# A minibinder against a putative pterin-4-alpha-carbinolamine dehydratase

The binder covers an exposed strand edge, a neighbouring helix and the loop between them on a putative pterin-4-alpha-carbinolamine dehydratase from Chloroflexota. All structures and binding outcomes here are computational estimates, and none has been measured.

Target sequence: MQDLAQMRCVPCRGGEPALSDAEISNLLSQLPGWQIVEVDGIKRIEKTFHFDNFAHALAFTNAVGALAEEQDHHPQLVTEWGQVKVAFWTHAVGGLHQNDFIMAAKTEAAFAQAEGRKTS

Starting binder, 72 residues: HIKRYKMIIRLKKKKGKKVIIIINIEQDGKRFKVRLDIFRESGDYFTIEVIGNEKDIKLFLREFKEFVKKNL

Modelled complex:
């Protein structure tokens, strides 16, 4: 299995199909703690990361933001004291694309280097 | 009683592509919610929401200004 964190996001055109449930299940099995959530019929993956204070949560937010700019594939981020919720989906396909899982893996790599990490 | 503020910032990147940032701030006493919606021509967009007290929000906005200079 290719290491998702080492892959690069590719431009996604409208008309590409979203990933199948089988493809999603396989990719998600590689990303412990990420869950599927459906909003208005559109699937996304998300995970909440925990920190010992607001400043460390914000630093992680900025790191994920910079990563998203580098890959041109962007999350929804919700930051508050001690936690950051990160969500990915692909608007062009109306659901999940391989890019979303690549970004989730890169987010995990960024978390591994973050200060103030907590399990909850 | 909840106070609400909205600001729209329009940026033109060096490549000539537009970035629109919509900032919505909601204040309920000492609790703030700041939502940034960052729109690009590519159709993909970026949402950052920060919930905290005044000190937290001031830190966020200061660092976001630097983020814009470096990344947008």
């Amino acid at each position: 299995m290719q290491d998702l964190a080492q892959m690069r996001c590719v431009p996604c055109r409208g008309g590409e199909p979203a990933l199948s449930d089988a493809e999603i299940s396989n990719l998600l099995s590689q990303l412990p703690g990420w869950q599927i959530v459906e909003v208005d019929g559109i699937k996304r993956i998300e995970k909440t990361f925990h920190f010992d204070n607001f400043a460390h949560a914000l630093a992680f937010t900025n790191a994920v933001g910079a990563l998203a700019e580098e890959q041109d594939h962007h999350p929804q981020l919700v930051t508050e004291w001690g936690q950051v919720k990160v969500a990915f989906w692909t608007h062009a396909v109306g659901g999940l694309h391989q890019n979303d899982f690549i970004m989730a893996a890169k987010t995990e790599a960024a978390f591994a280097q973050a200060e103030g990490r907590k399990t909850s | 009683h909840i106070k609400r503020y909205k600001m729209i910032i329009r940026l033109k990147k060096k490549k000539g592509k537009k970035v629109i940032i919509i900032i919505n701030i909601e204040q309920d006493g000492k609790r703030f919610k700041v939502r940034l919606d960052i729109f690009r021509e590519s159709g993909d967009y970026f949402t950052i929401e920060v919930i905290g007290n005044e000190k937290d929000i001031k830190l966020f906005l200061r660092e976001f200004k630097e983020f814009v200079k470096k990344n947008l």

Binder strand 4 pairs with the target backbone at Pro75, Leu77 and Thr79. Binder helix 1 lies along target Phe54, Leu58, Asn62, Gly65 and Glu69. Each round mutates the baseline, meaning the best design so far, and is compared with it.

## Round 1: D56F

The D56F variant is examined for binding, and the prediction is a loss relative to the baseline. In helix 1, binder Asp56 rests against target Phe54. Phenylalanine keeps that contact and reaches target Trp81, but binder Glu63 loses its hydrogen bond to target Asn62. The added aromatic contact apparently does not pay for the other changes, and Asp56 stays.

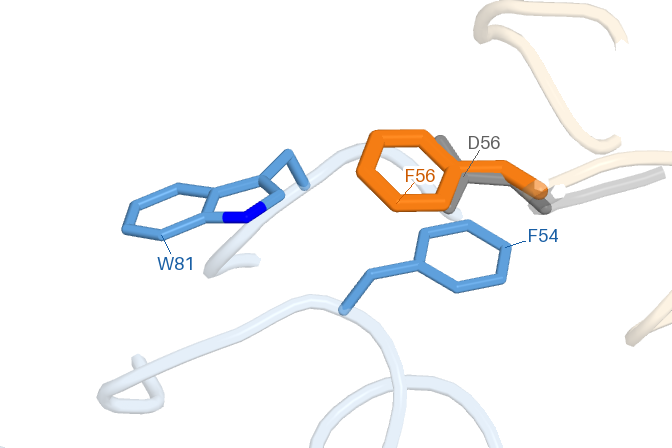
D56F beside target Phe54 and Trp81, with the old side chain gray, the new one orange and target residues blue. The close-ups each come from a single predicted structure, whose polar contacts are dashed; only those that persist from model to model count as bonds in the text.

## Round 2: E49I

E49I yields a binder predicted to hold the target more tightly. In strand 4, either residue makes backbone hydrogen bonds with target Leu77 and Thr79 and lies against Val78. With contacts unchanged, the likely explanation is that a nonpolar, beta-branched side chain suits both the strand and the neighbouring valine better than a charged one. E49I is carried forward.

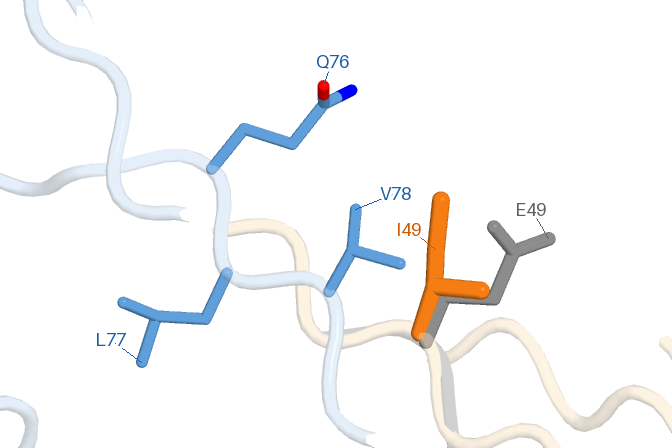
E49I with target Gln76, Leu77 and Val78.

## Round 3: F46L and N71D

Against the baseline, the F46L and N71D variant ties on predicted affinity. Binder Phe46, in strand 4, touches target Gly65, His74, Pro75 and Leu77, while the smaller leucine reaches only His74 and Pro75. In helix 1, binder residue 71 shifts from target Glu69 to Ala66. The thinner packing does not explain the tie, and neither mutation is kept.

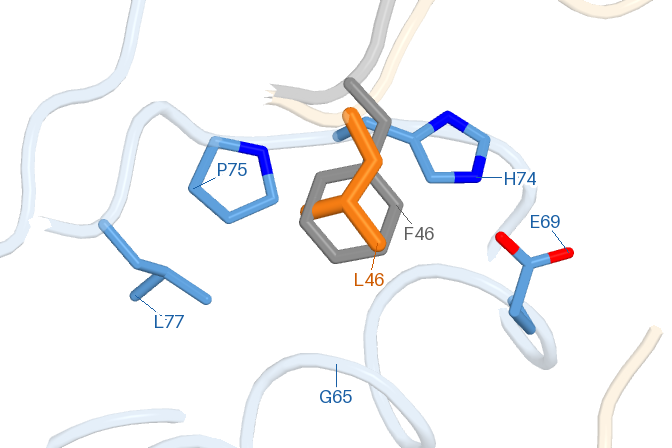
F46L with target Gly65, Glu69, His74, Pro75 and Leu77.

## Round 4: E63N and N71H

When E63N and N71H are introduced into helix 1, the modelled complex is about as tight as before. Binder Asn63 preserves glutamate's contact with target Leu58 and hydrogen bond to Asn62, suggesting that a neutral amide can fill this role. Binder His71 touches target Ala66 as well as Glu69. The baseline stands.

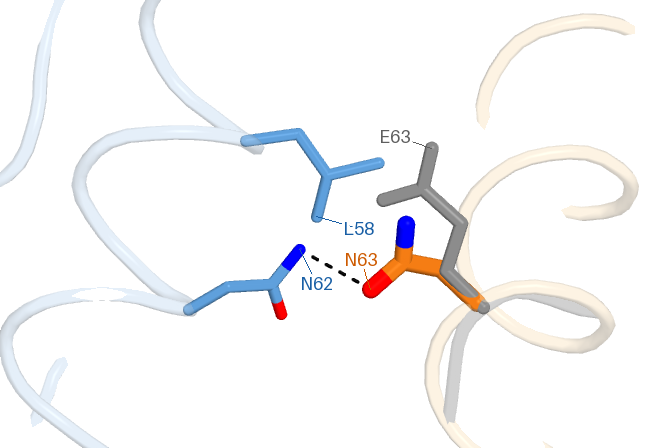
E63N with target Leu58 and Asn62.

## Round 5: V50A and E63L

V50A and E63L are assessed together. Predicted verdict: loss. Trimming binder Val50 in strand 4 removes its contact with target Phe54, and binder Leu59 also leaves that ring. Binder Leu63 still meets target Leu58, but its side chain cannot hydrogen bond to Asn62. Either mutation could be responsible, and both are dropped.

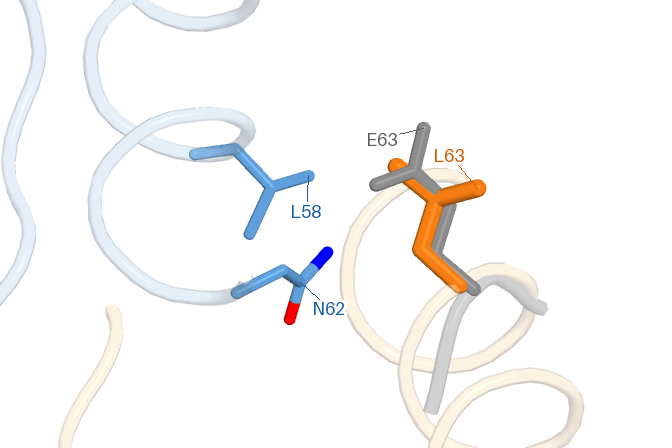
E63L with target Leu58 and Asn62.

## Round 6: T47Q

The T47Q variant is predicted to perform on par with the baseline. In strand 4, binder residue 47 keeps its backbone bonds to target Pro75 and Leu77 and its contact with Gln76. Glutamine adds a hydrogen bond to Gln76, perhaps offset by the cost of ordering a flexible side chain. Thr47 stays.

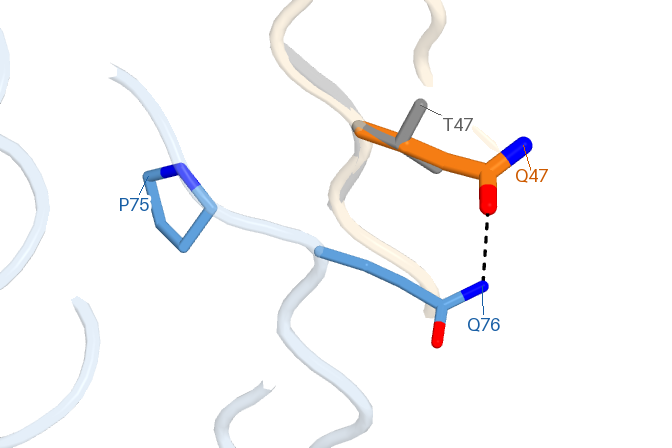
T47Q with target Pro75 and Gln76.

## Round 7: R40T and D56M

For R40T with D56M, the computed binding result is parity with the baseline. In strand 3, binder Arg40 forms a salt bridge with target Glu69 and leans on His74, whereas threonine makes no lasting contact. Binder Met56 keeps target Phe54 and adds Trp81. The effects may cancel or may both be small. Neither mutation is kept.

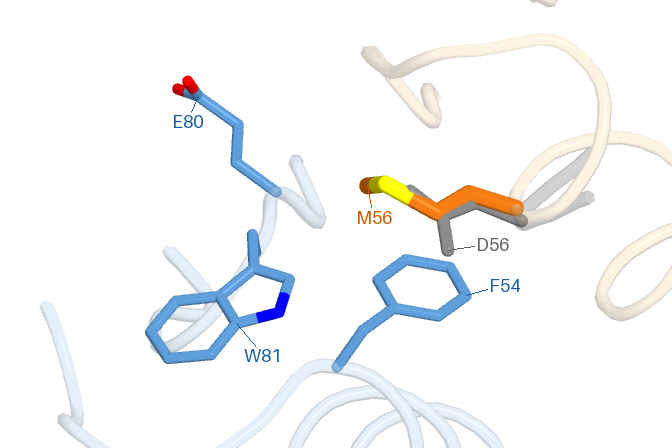
D56M with target Phe54, Glu80 and Trp81.

## Round 8: R40Y

R40Y, applied to the baseline, yields tighter predicted binding. Tyrosine gives up arginine's salt bridge but lies against both target Glu69 and His74 and hydrogen bonds to each. Binder Lys13 now pairs with target Glu69, and binder Tyr45 meets target Trp89. Binder Asp44 gains a hydrogen bond to the target His74 backbone and no longer sits near the like charge of target Asp72. The benefit may come from this wider rearrangement. R40Y joins the baseline.

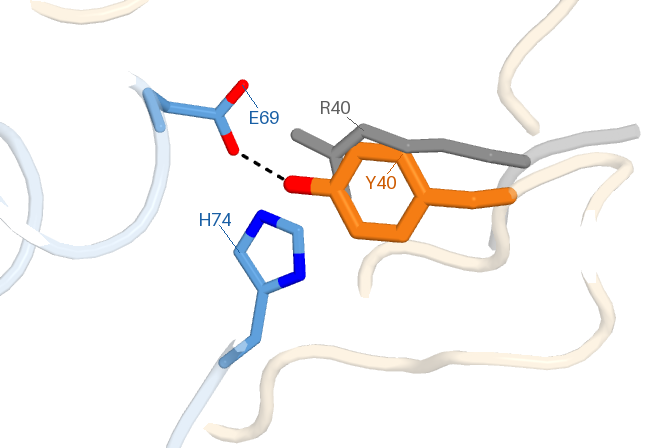
R40Y with target Glu69 and His74.

## Round 9: K13R

The K13R variant ties with the baseline on computed affinity. Binder Lys13, in strand 1, forms a salt bridge with target Glu69, while arginine finds no stable partner on the target despite having the same charge. That bridge therefore seems to contribute little. Lys13 stays.

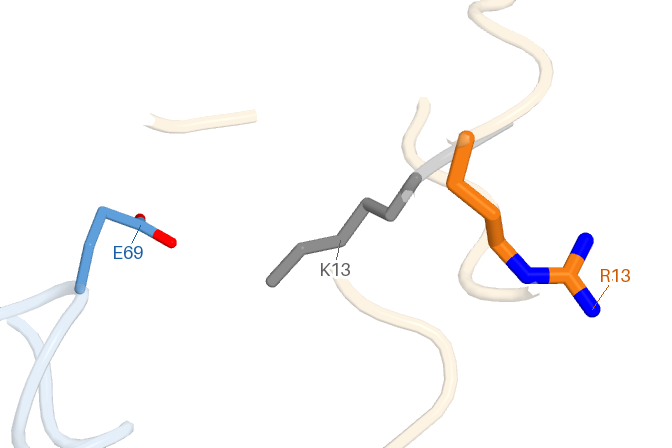
K13R with target Glu69.

## Round 10: Y45I

When Y45I is introduced, the predicted strength of the complex is essentially no different. Binder Tyr45, in strand 4, lies against target Trp89 and His91, whereas isoleucine only grazes His74 and Pro75. The ring's contacts appear dispensable, and the baseline is unchanged.

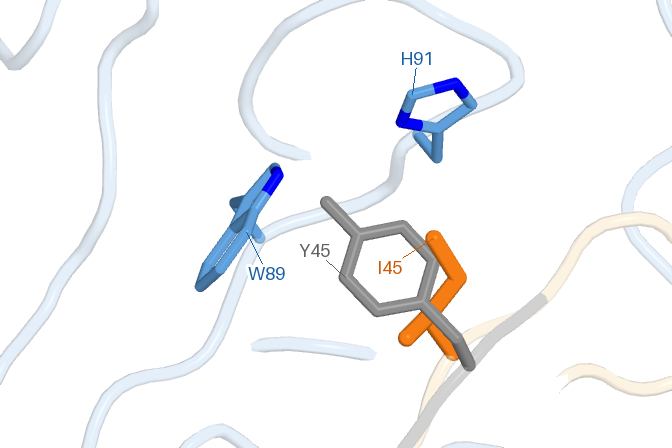
Y45I with target Trp89 and His91.

## Round 11: Y45V

Y45V is assessed. Predicted verdict: neutral. Valine retains the contact with target His91 and loses Trp89. As with isoleucine, a smaller side chain that favors strands seems an adequate substitute for the ring. Tyr45 stays in the baseline.

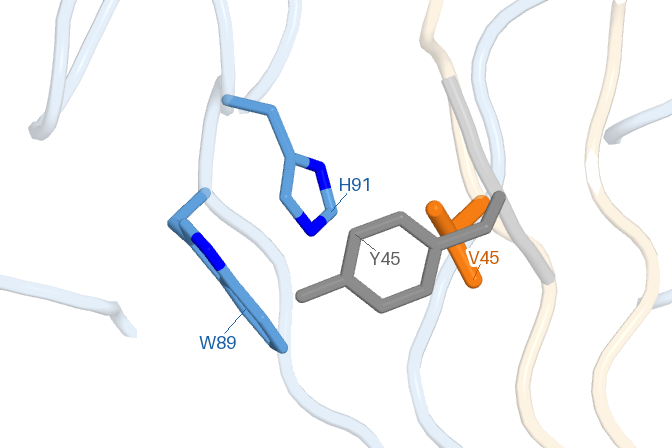
Y45V with target Trp89 and His91.

## Round 12: T47I

Against the target, the T47I variant is modelled to perform on par with the baseline. Isoleucine preserves the backbone bonds to target Pro75 and Leu77 and the contact with Gln76, so threonine's hydroxyl looks unnecessary. Binder Lys17 replaces Lys13 in the salt bridge to target Glu69. The mutation is not kept.

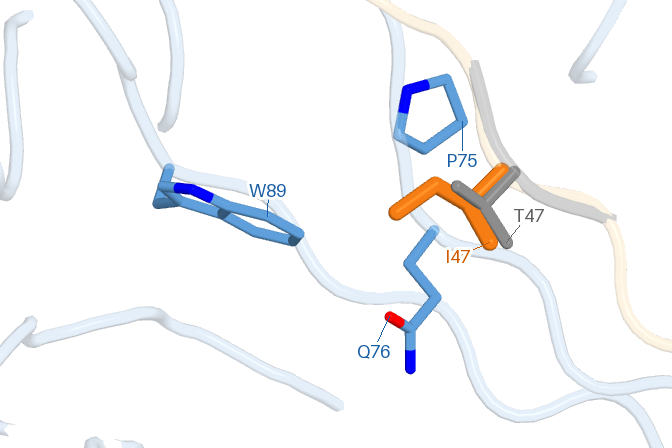
T47I with target Pro75, Gln76 and Trp89.

## Round 13: F46L and I49P

Binding is examined for F46L with I49P, and the prediction is a large loss. Binder Pro49 touches target Gln76 and Val78 and keeps the backbone bond to Thr79, but it has no amide hydrogen and loses the bond to Leu77. Binder Leu46 again gives up target Gly65 and Leu77. Since F46L is tolerated alongside N71D in round 3, broken strand pairing is the likelier cause, although I49P is not tested alone. Both are dropped.

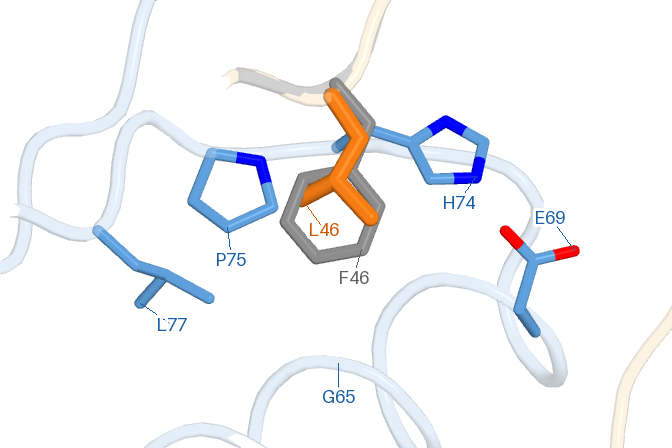
F46L with target Gly65, Glu69, His74, Pro75 and Leu77.

## Round 14: K17S and Y45T

K17S and Y45T together yield a binder expected to be tighter. Binder residue 17, in strand 2, has no persistent target contact before or after. Binder Thr45 gives up tyrosine's packing against target Trp89 and His91, and only brushes His74, Pro75 and His91. Elsewhere, binder Ile48 meets target Leu77 and binder Phe67 meets target Ala66. The contacts do not clearly explain the gain, and neither mutation can be credited alone. Both are carried forward.

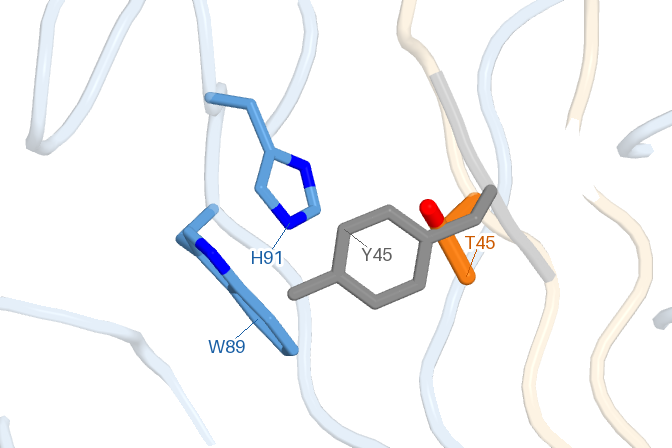
Y45T with target Trp89 and His91.

## Round 15: T47I

Against the current baseline, T47I ties on predicted affinity. The backbone pairing and the contact with target Gln76 again survive. Binder Ile48 and Phe67 lose their new contacts with target Leu77 and Ala66, respectively, which argues against those contacts alone explaining round 14. Thr47 stays.

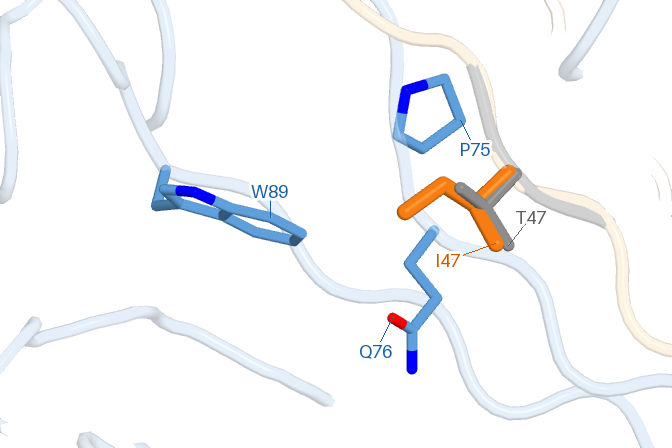
T47I with target Pro75, Gln76 and Trp89.

## Round 16: Y40Q

When Y40Q is introduced, the complex is computed to be about equally tight. Glutamine still rests on target His74, but loses tyrosine's packing against Glu69 and its hydrogen bonds to both residues. Those bonds therefore seem inessential in this background. Tyr40 stays.

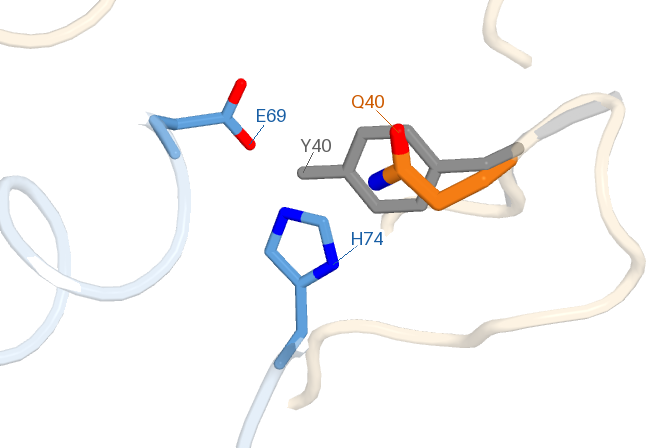
Y40Q with target Glu69 and His74.

## Round 17: I49V

I49V is assessed. Predicted verdict: neutral. Valine maintains the backbone bonds to target Leu77 and Thr79 and the contact with Val78. This fits a preference for a nonpolar, beta-branched residue, with isoleucine's extra carbon mattering little. Ile49 stays.

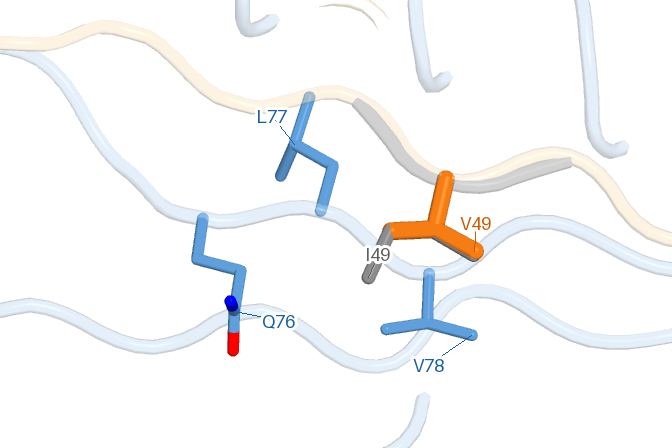
I49V with target Gln76, Leu77 and Val78.

## Round 18: I51F and D56E

The I51F and D56E variant is predicted to perform about as well as the baseline. In strand 4, binder Phe51 keeps the backbone bond to target Thr79 and adds contact with Val78. Binder Glu56 retains aspartate's charge and its contact with target Phe54. The extra packing brings no evident benefit in this pair, and neither mutation is kept.

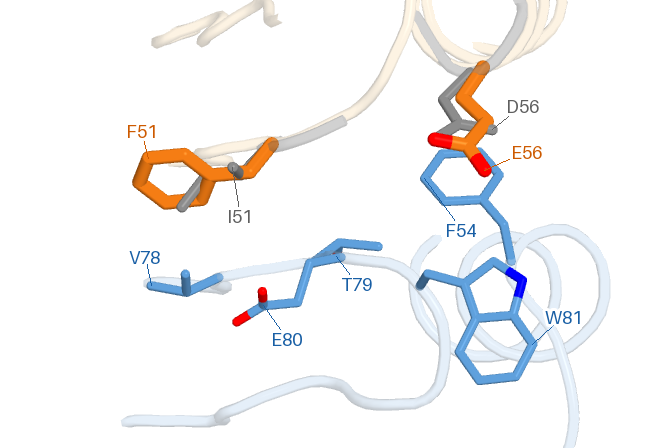
I51F and D56E with target Phe54, Val78, Thr79, Glu80 and Trp81.

## The design with K17S, R40Y, Y45T and E49I

The best design overall carries these four mutations. Its predicted binding is far better than that of the starting binder, and its interface is modelled with confidence.

Final sequence: HIKRYKMIIRLKKKKGSKVIIIINIEQDGKRFKVRLDIFYESGDTFTIIVIGNEKDIKLFLREFKEFVKKNL

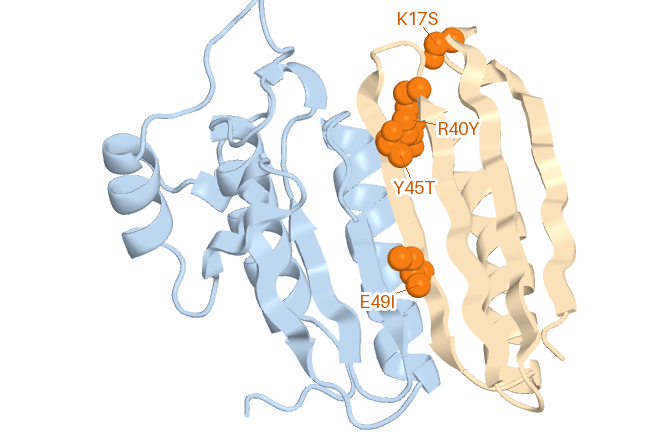
The whole final complex, with the target pale blue, the binder pale orange and side chains that differ from the start as orange spheres.

## What this target wants from a binder

The predictions favor an intact strand pairing, with binder positions 47, 49 and 51 bonded to the backbone of target Pro75, Leu77 and Thr79. Position 49 does best with isoleucine or valine against target Val78, while position 47 accepts threonine, glutamine or isoleucine.

Near target Glu69 and His74, the models prefer tyrosine to arginine at binder position 40, and glutamine matches tyrosine in a later background. Binder position 45 needs no aromatic ring, and threonine there is favored in combination with Ser17. Salt bridges to target Glu69 appear optional.

Along the target helix, the favored design covers Phe54 and Leu58 with nonpolar binder residues Val50, Leu59 and Phe60, and covers target Gly65 with binder Phe46 and Phe67. It also keeps a polar side chain at binder position 63 to hydrogen bond with target Asn62.

The predictions argue against phenylalanine at binder position 56, against V50A combined with E63L, and, by inference from the large loss with F46L and I49P, against proline in the pairing strand. Added contacts alone are a poor guide to better predicted binding.